Designing a minibinder for a Bacilli peroxiredoxin

The target is a peroxiredoxin from Bacilli.

Target sequence: MHARVSWKEKRRFEAVADSNHVVTIDAKRDAGGEDQGPRPMELLLMGLGGCTGIDVTLILERMRIPYQRVDVVIDAQRAEQIPQKFTQITLTYEIDAPGAPLEKVVRAIKLSQEKYCSASHSISAPLRALLVLNGETHSIE

Starting binder sequence: GLSEKQVKEVVYRAALRYDPEPTSDEIDLVADVAMTALDGYEYVTEEDVENASDDFMYEIKNIH

All structures and binding outcomes described here are computed predictions, and none has been measured.

1. With the starting binder as the baseline, what does the replacement Thr36Trp in helix 2 do? Predicted binding is much weaker. The binder's Thr36 rests against target Met63 and Arg64 and makes a backbone hydrogen bond to Arg64. With tryptophan there, the complex cannot be modelled reliably, perhaps because the large, rigid ring finds no room beside these residues.

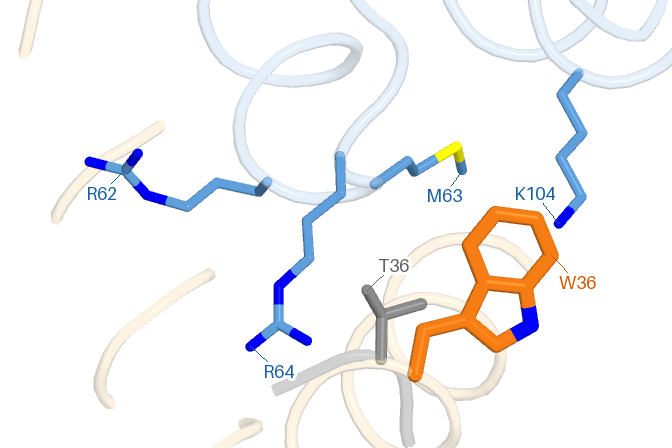
Thr36Trp is overlaid on the earlier pose near target Arg62, Met63 and Arg64, with the old side chain gray, the new one orange and target residues blue. Each close-up shows one of several predicted models, with close polar atoms joined by dashes; the text counts only contacts that most of the models share.

2. How does a candidate carrying Glu26Tyr/Ile60Tyr/Ile63Leu fare? Its predicted binding is weaker, and its placement is uncertain. In the baseline, Glu26 on helix 2 hydrogen-bonds to target Tyr116. On helix 3, Ile60 meets target Asp55, Leu58 and Tyr116, while Ile63 meets Ile54 and Leu58. Changing the size or branching of these side chains may spoil the fit, but no single replacement can be blamed.

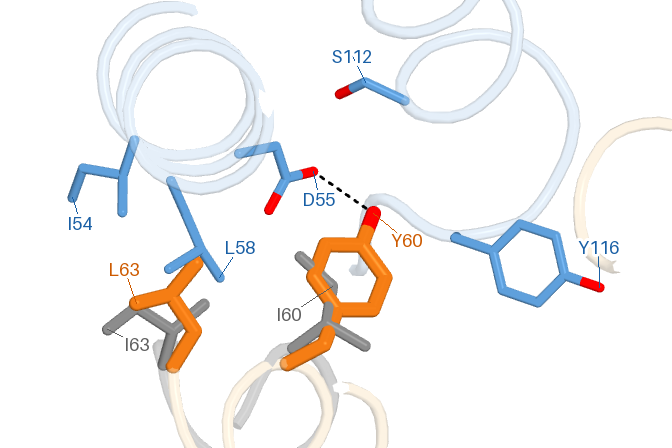
Ile60Tyr and Ile63Leu are shown with target Ile54, Asp55, Leu58 and Tyr116.

3. What follows from Leu29Ala/Glu59Ser, in helices 2 and 3? The pair weakens predicted binding. The binder's Leu29 spans target Ile59, Met63, Arg107 and Leu111, whereas alanine reaches only Leu111 and Lys115. Ser59 still touches target Leu58 but trades the salt bridge with Arg62 for a hydrogen bond. Binder Asp19 and Glu21 also let go of target Lys115, and Glu26 loses its bond to Tyr116. New contacts from binder Thr36 and Ala37 apparently cannot make up for these losses.

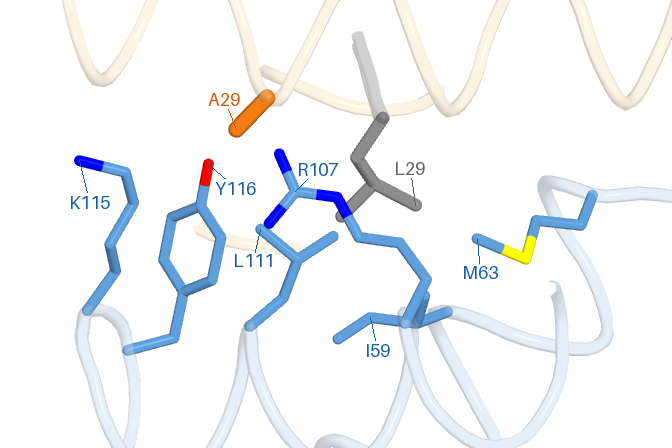
Leu29Ala appears among target Ile59, Met63, Arg107, Leu111 and Lys115.

4. Where does Asp28Met/Leu29Lys/Asp32Arg, all in helix 2, leave the design? Predicted binding is far weaker, with no dependable binding position. In the baseline, Asp28 only brushes target Arg107, Asp32 forms a salt bridge with it, and Leu29 covers the hydrophobic patch alongside. Removing acids and adding bases next to an arginine plausibly turns attraction into repulsion, and lysine is a poor substitute for leucine on a nonpolar surface.

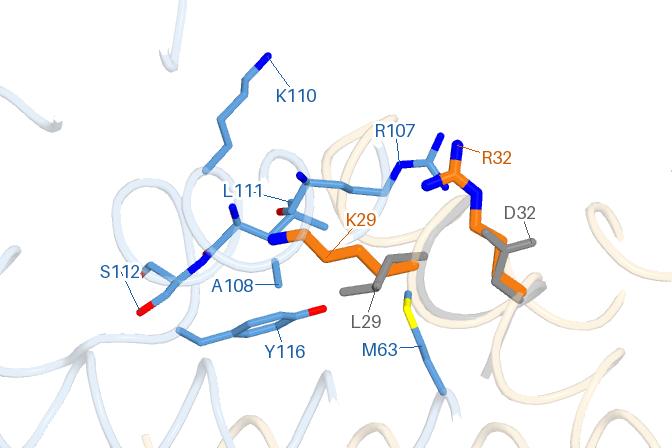
Leu29Lys and Asp32Arg are overlaid on the earlier pose near target Met63, Arg107, Lys110 and Leu111.

5. What is the effect of Glu26Ala alone? Predicted binding is stronger, and this candidate becomes the baseline. The binder's glutamate lies against target Leu111 and Tyr116 and hydrogen-bonds to the tyrosine, while alanine hardly reaches either. Binder Leu29 now meets Tyr116, Asp32 switches its salt bridge from target Arg107 to Lys104, and Phe56 leaves target Arg62. The binder may be settling a little differently, but these contacts do not clearly explain the gain.

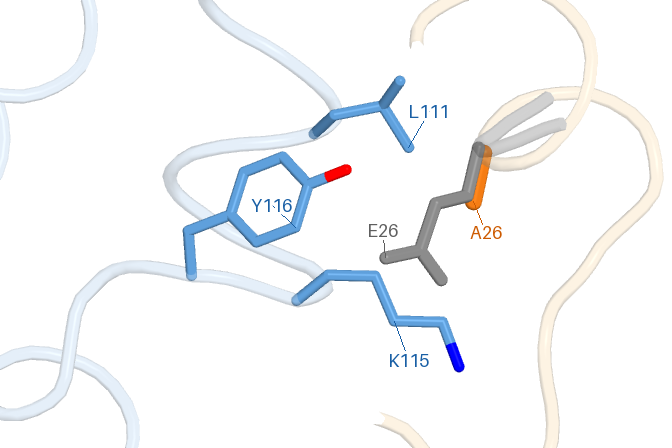
Glu26Ala is shown beside target Leu111, Lys115 and Tyr116.

6. How does Met57Trp in helix 3 compare with the baseline? It makes predicted binding much weaker. The binder's Met57 only grazes target Tyr116. Tryptophan sits against that ring and binder Phe56 joins it, while binder Thr23 loses touch with target Lys115. The contacts do not account for so large a drop, and they show that added aromatic contact need not help.

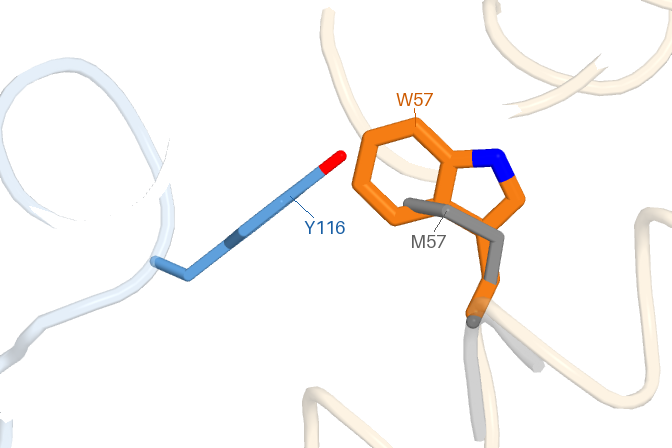
Met57Trp is shown next to target Tyr116.

7. What happens with Phe56Ile/Glu59Asn in helix 3? Much weaker binding is predicted, and the binder has no reliable placement. In the baseline, its Phe56 leans on target Ile59, and its Glu59 lies along Leu58 while pairing with Arg62. Isoleucine has less reach than phenylalanine, and asparagine cannot form a salt bridge, so either or both could be responsible.

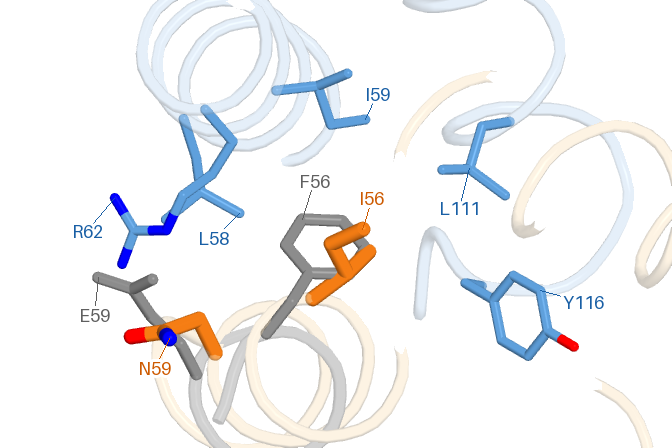
Phe56Ile and Glu59Asn appear with target Leu58, Ile59 and Arg62.

8. What does Asp32Pro/Phe56Leu/Glu59Arg do? Predicted binding comes out far weaker, and the modelled arrangement is doubtful. The replacements remove the acids that pair binder Asp32 with target Lys104 and binder Glu59 with target Arg62, along with the ring that meets target Ile59. Proline may also disturb helix 2, and the new arginine may repel Arg62. Their separate effects are unknown.

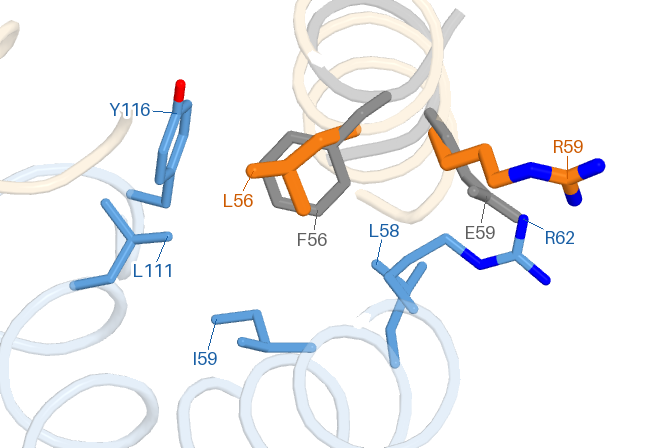
Phe56Leu and Glu59Arg are drawn near target Leu58, Ile59 and Arg62.

9. How does the design respond to Val33Glu in helix 2? Its predicted binding becomes much weaker. The binder's Val33 nestles against target Arg62 and Met63, and with glutamate no trustworthy complex emerges. An acid might seem a good partner for arginine, but this position probably needs nonpolar contact with the methionine and the arginine's hydrocarbon stem. Burying a charge there would be costly.

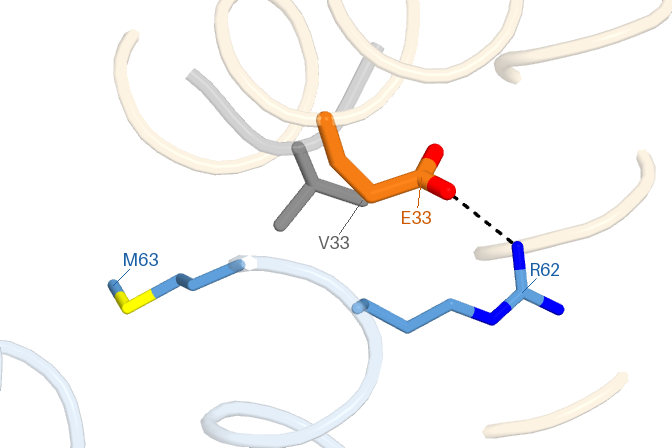
Val33Glu is shown facing target Arg62 and Met63.

10. What comes of Ala26Thr/Glu59Val? This candidate has far weaker predicted binding and an uncertain position on the target. The baseline's Ala26 only skims target Leu111 and Tyr116, whereas its Glu59 touches Leu58 and pairs with Arg62. Valine cannot keep that salt bridge, a plausible cause of the drop. Both new residues also branch close to the backbone, which helices tend to disfavor.

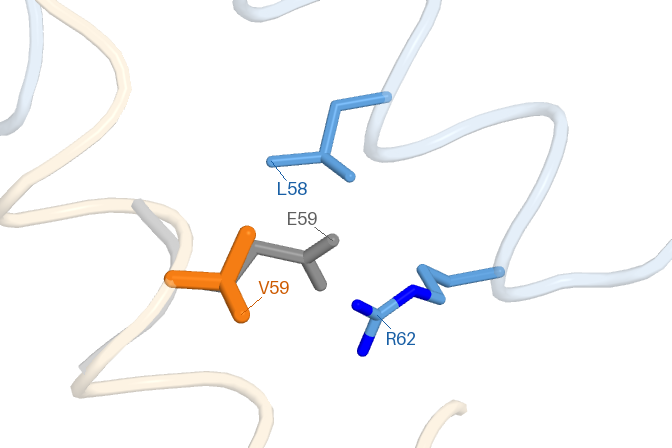
Glu59Val appears beside target Leu58 and Arg62.

11. What does His64Gln do at the binder's C-terminus? Predicted binding is essentially unchanged, and the baseline stays. Like histidine, glutamine touches target Cys51 and hydrogen-bonds to Asp55 and Ser118. It gives up contact with Cys117 but bonds to the backbone of Tyr116 and Ser118, and binder Asp25 gains a salt bridge with target Lys110. Both side chains can donate and accept hydrogen bonds, which may make them interchangeable here.

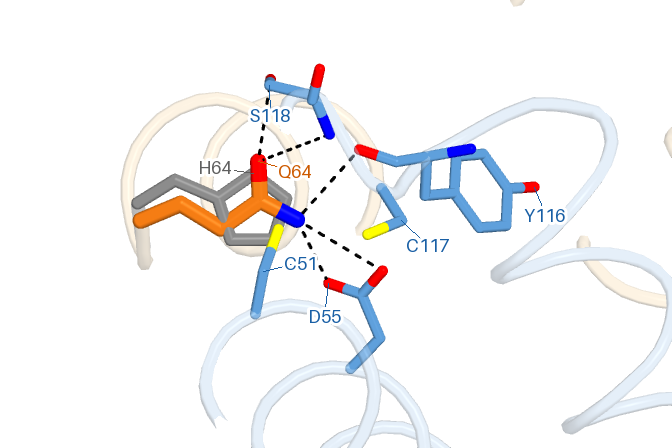
His64Gln is shown among target Cys51, Asp55, Tyr116, Cys117 and Ser118.

12. How does Leu29Phe/Met57Gln fare? Predicted binding is weaker. The binder's Phe29 keeps leucine's contacts with target Ile59, Met63, Arg107 and Leu111 but not Tyr116, and Gln57 stays as peripheral as methionine. Binder Asp25 and Asp32 now pair with target Arg107, while Asp32 leaves Lys104 and binder Val33 loses target Met63. The ring may nudge helix 2 out of its fit, though an effect of Gln57 cannot be excluded.

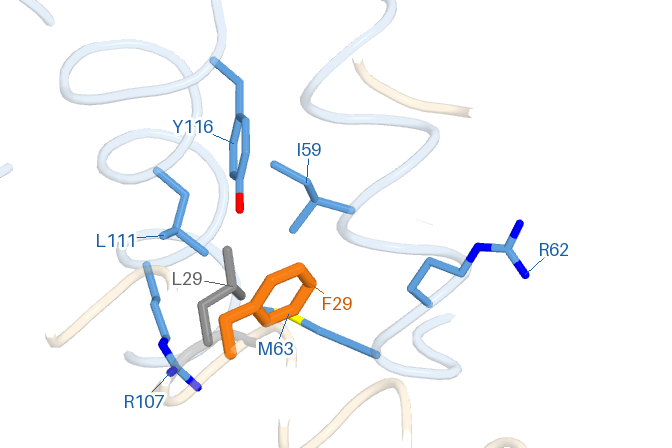
Leu29Phe is drawn with target Ile59, Met63, Arg107, Leu111 and Tyr116.

13. What results from Asp25Glu/Ala26Pro/Ala37Leu in helix 2? The prediction is for much weaker binding, without a settled placement. All the original residues make only glancing contact: Asp25 with target Arg107, Lys110 and Leu111, Ala26 with Leu111 and Tyr116, and Ala37 with Arg64. Lost contacts therefore explain little. Proline might distort the helix, or leucine might crowd its far end.

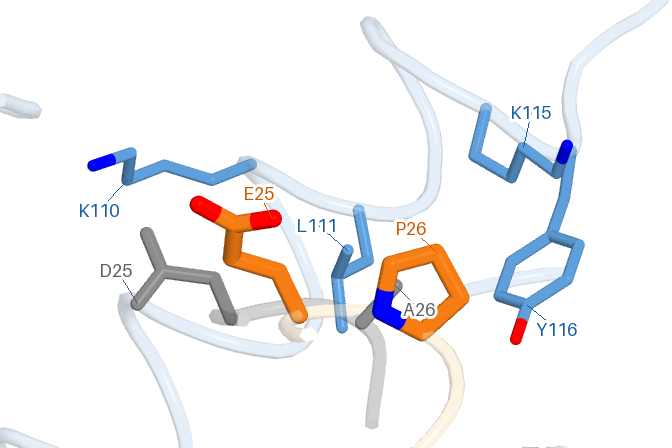
Asp25Glu and Ala26Pro appear near target Lys110, Leu111, Lys115 and Tyr116.

14. How does Pro22Trp/Leu29Phe/Ile63Tyr compare? Here predicted binding is far weaker, and the complex is poorly defined. The binder's Pro22 sits in a loop at the fringe of target Lys115, Leu29 covers the patch around target Ile59 and Leu111, and Ile63 meets target Ile54 and Leu58. The aromatic rings may be too bulky, and losing proline may loosen the loop, but these possibilities cannot be separated.

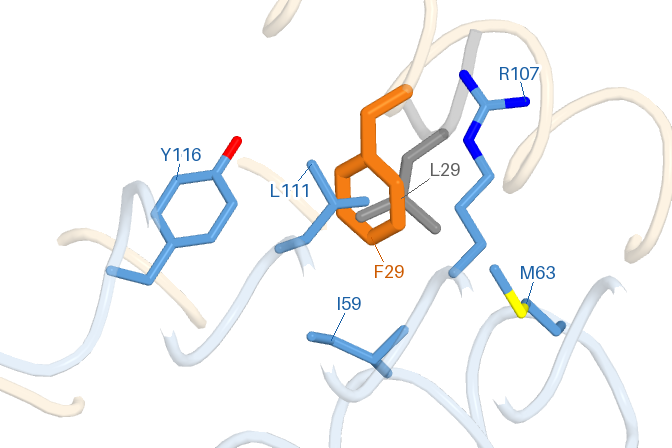
Leu29Phe is shown against target Ile59, Met63, Arg107 and Leu111.

15. What is the effect of Val33Ile/Thr36Ile/His64Gln? Stronger binding is predicted, so all three replacements join Ala26 in a new baseline. The binder's Ile33 keeps target Arg62 and Met63, Ile36 keeps Met63 and Arg64 without threonine's backbone hydrogen bond, and Gln64 holds the bonds to Asp55 and Ser118. Binder Asp32 returns from target Lys104 to Arg107, Phe56 regains Arg62, and Leu29 leaves Tyr116. Since His64Gln alone is neutral, the gain plausibly comes from fuller nonpolar cover of Met63 by one or both isoleucines.

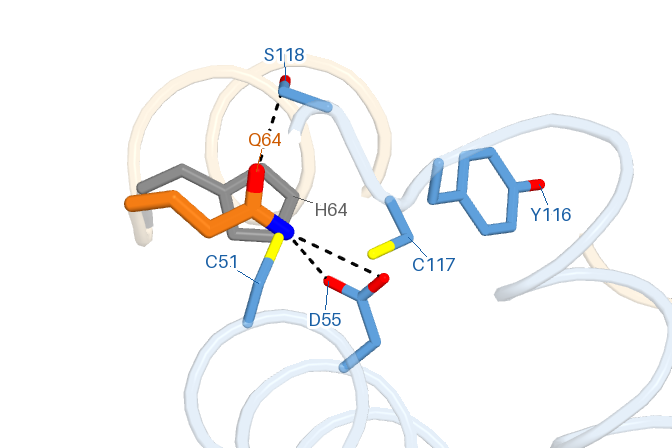
His64Gln is drawn with target Cys51, Asp55, Tyr116 and Ser118.

16. What happens with Val10Ala/Ala26Glu? Predicted binding turns much weaker, and no reliable complex is found. The binder's Val10, in helix 1, has no lasting contact with the target, and Ala26 scarcely meets target Leu111 and Tyr116. The contacts offer no explanation. Because the starting binder docks with glutamate at 26, one possibility is that trimming Val10 undermines the binder's own fold.

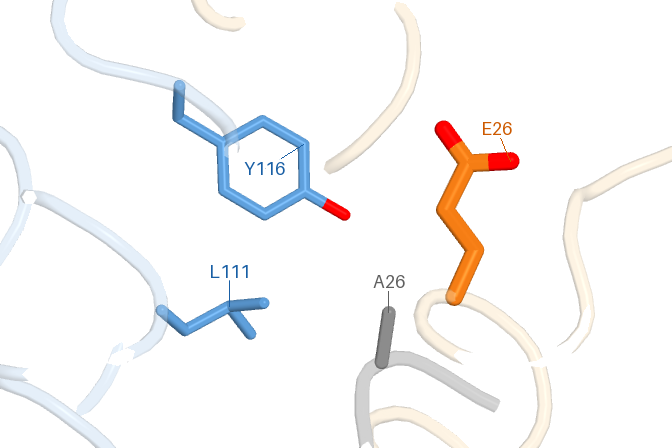
Ala26Glu appears beside target Leu111 and Tyr116.

17. Where does Ile33Tyr/Ile36Glu/Phe56Val lead? It gives far weaker predicted binding and leaves the binder's position in doubt. In the baseline, Ile33 and Ile36 flank target Met63, and Phe56 lies against target Ile59 and Arg62. A bulky ring, a charge and a shortened side chain probably disrupt this largely nonpolar cluster, though the share of each is unknown.

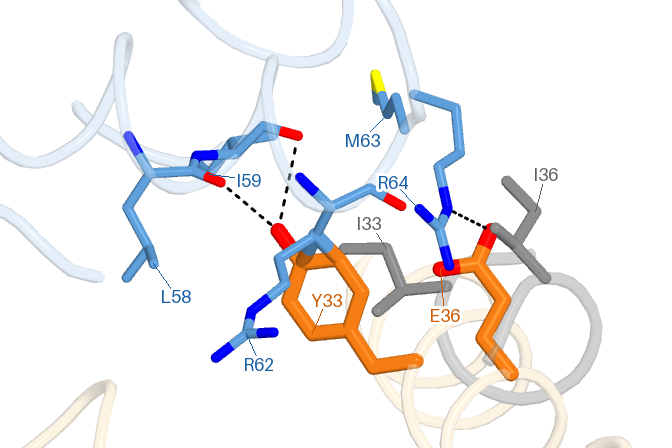
Ile33Tyr and Ile36Glu are shown near target Arg62, Met63 and Arg64.

18. What does Ala15Val/Ala26Glu do? Predicted binding is stronger, and this candidate becomes the baseline. Unlike alanine, the binder's Glu26 rests against target Tyr116 and hydrogen-bonds to it, while binder Thr23 loses target Lys115. Position 15, in helix 1, makes no steady target contact with either side chain. Candidate 16 shares Ala26Glu yet fares very differently, so helix 1 seems to matter, perhaps by supporting the binding helices. Neither replacement can take the credit alone.

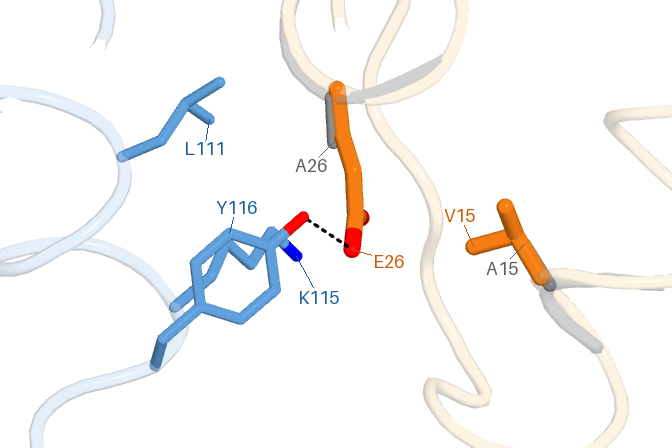
Ala15Val/Ala26Glu is shown with target Leu111, Lys115 and Tyr116.

19. How does Val11Ala in helix 1 fare? Predicted binding stays about level, and the baseline is kept. Neither valine nor alanine here has sustained contact with the target, and the only new contact is between binder Asp32 and target Met63. This position appears to tolerate a smaller side chain.

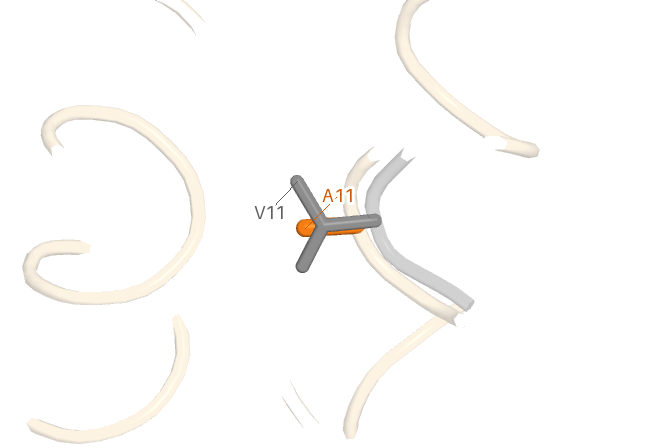
Val11Ala is shown with no target residue close enough to draw.

The best design overall is candidate 18, which differs from the start by Ala15Val/Val33Ile/Thr36Ile/His64Gln and has its original Glu26 back. Its predicted binding is much stronger than the starting binder's, and its interface is modelled with confidence.

Final binder sequence: GLSEKQVKEVVYRAVLRYDPEPTSDEIDLVADIAMIALDGYEYVTEEDVENASDDFMYEIKNIQ

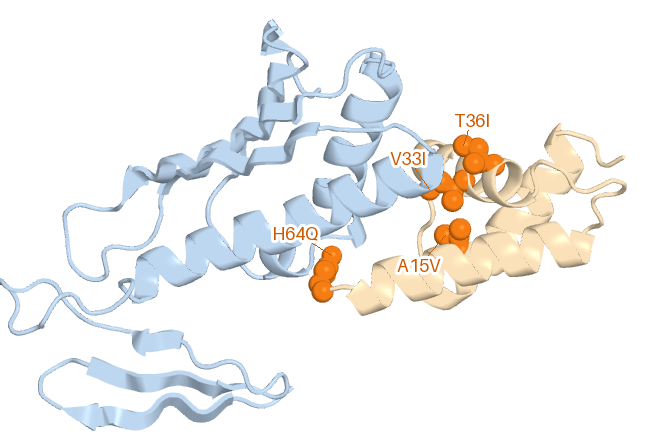
The whole final complex shows the target in pale blue, the binder in pale orange and the side chains that differ from the start as orange spheres.

For this target, the predictions favor well-fitted nonpolar side chains on binder helices 2 and 3. On helix 2, that means leucine at 29 over target Ile59, Met63 and Leu111, and isoleucines at 33 and 36 around Met63. On helix 3, the favored design keeps Phe56 against target Ile59 and Arg62, with Ile60 and Ile63 along target Leu58, although these positions are only ever changed in combination.

Around this core, the predictions favor acids facing the target's basic residues: binder Asp19 with Lys115, Asp32 with Arg107, and Glu59 with Arg62. Position 64 suits a hydrogen-bonding glutamine or histidine beside target Asp55 and Ser118. Position 26 depends on context, with alanine favored in the starting binder and glutamate, bonded to target Tyr116, favored alongside Val15.

The predictions argue most directly against tryptophan at binder positions 36 or 57 and glutamate at 33. Combined replacements also caution against moving away from leucine at 29, removing or reversing the charges at 32 and 59, putting proline into helix 2, and trimming Val10, even though it has no steady contact with the target.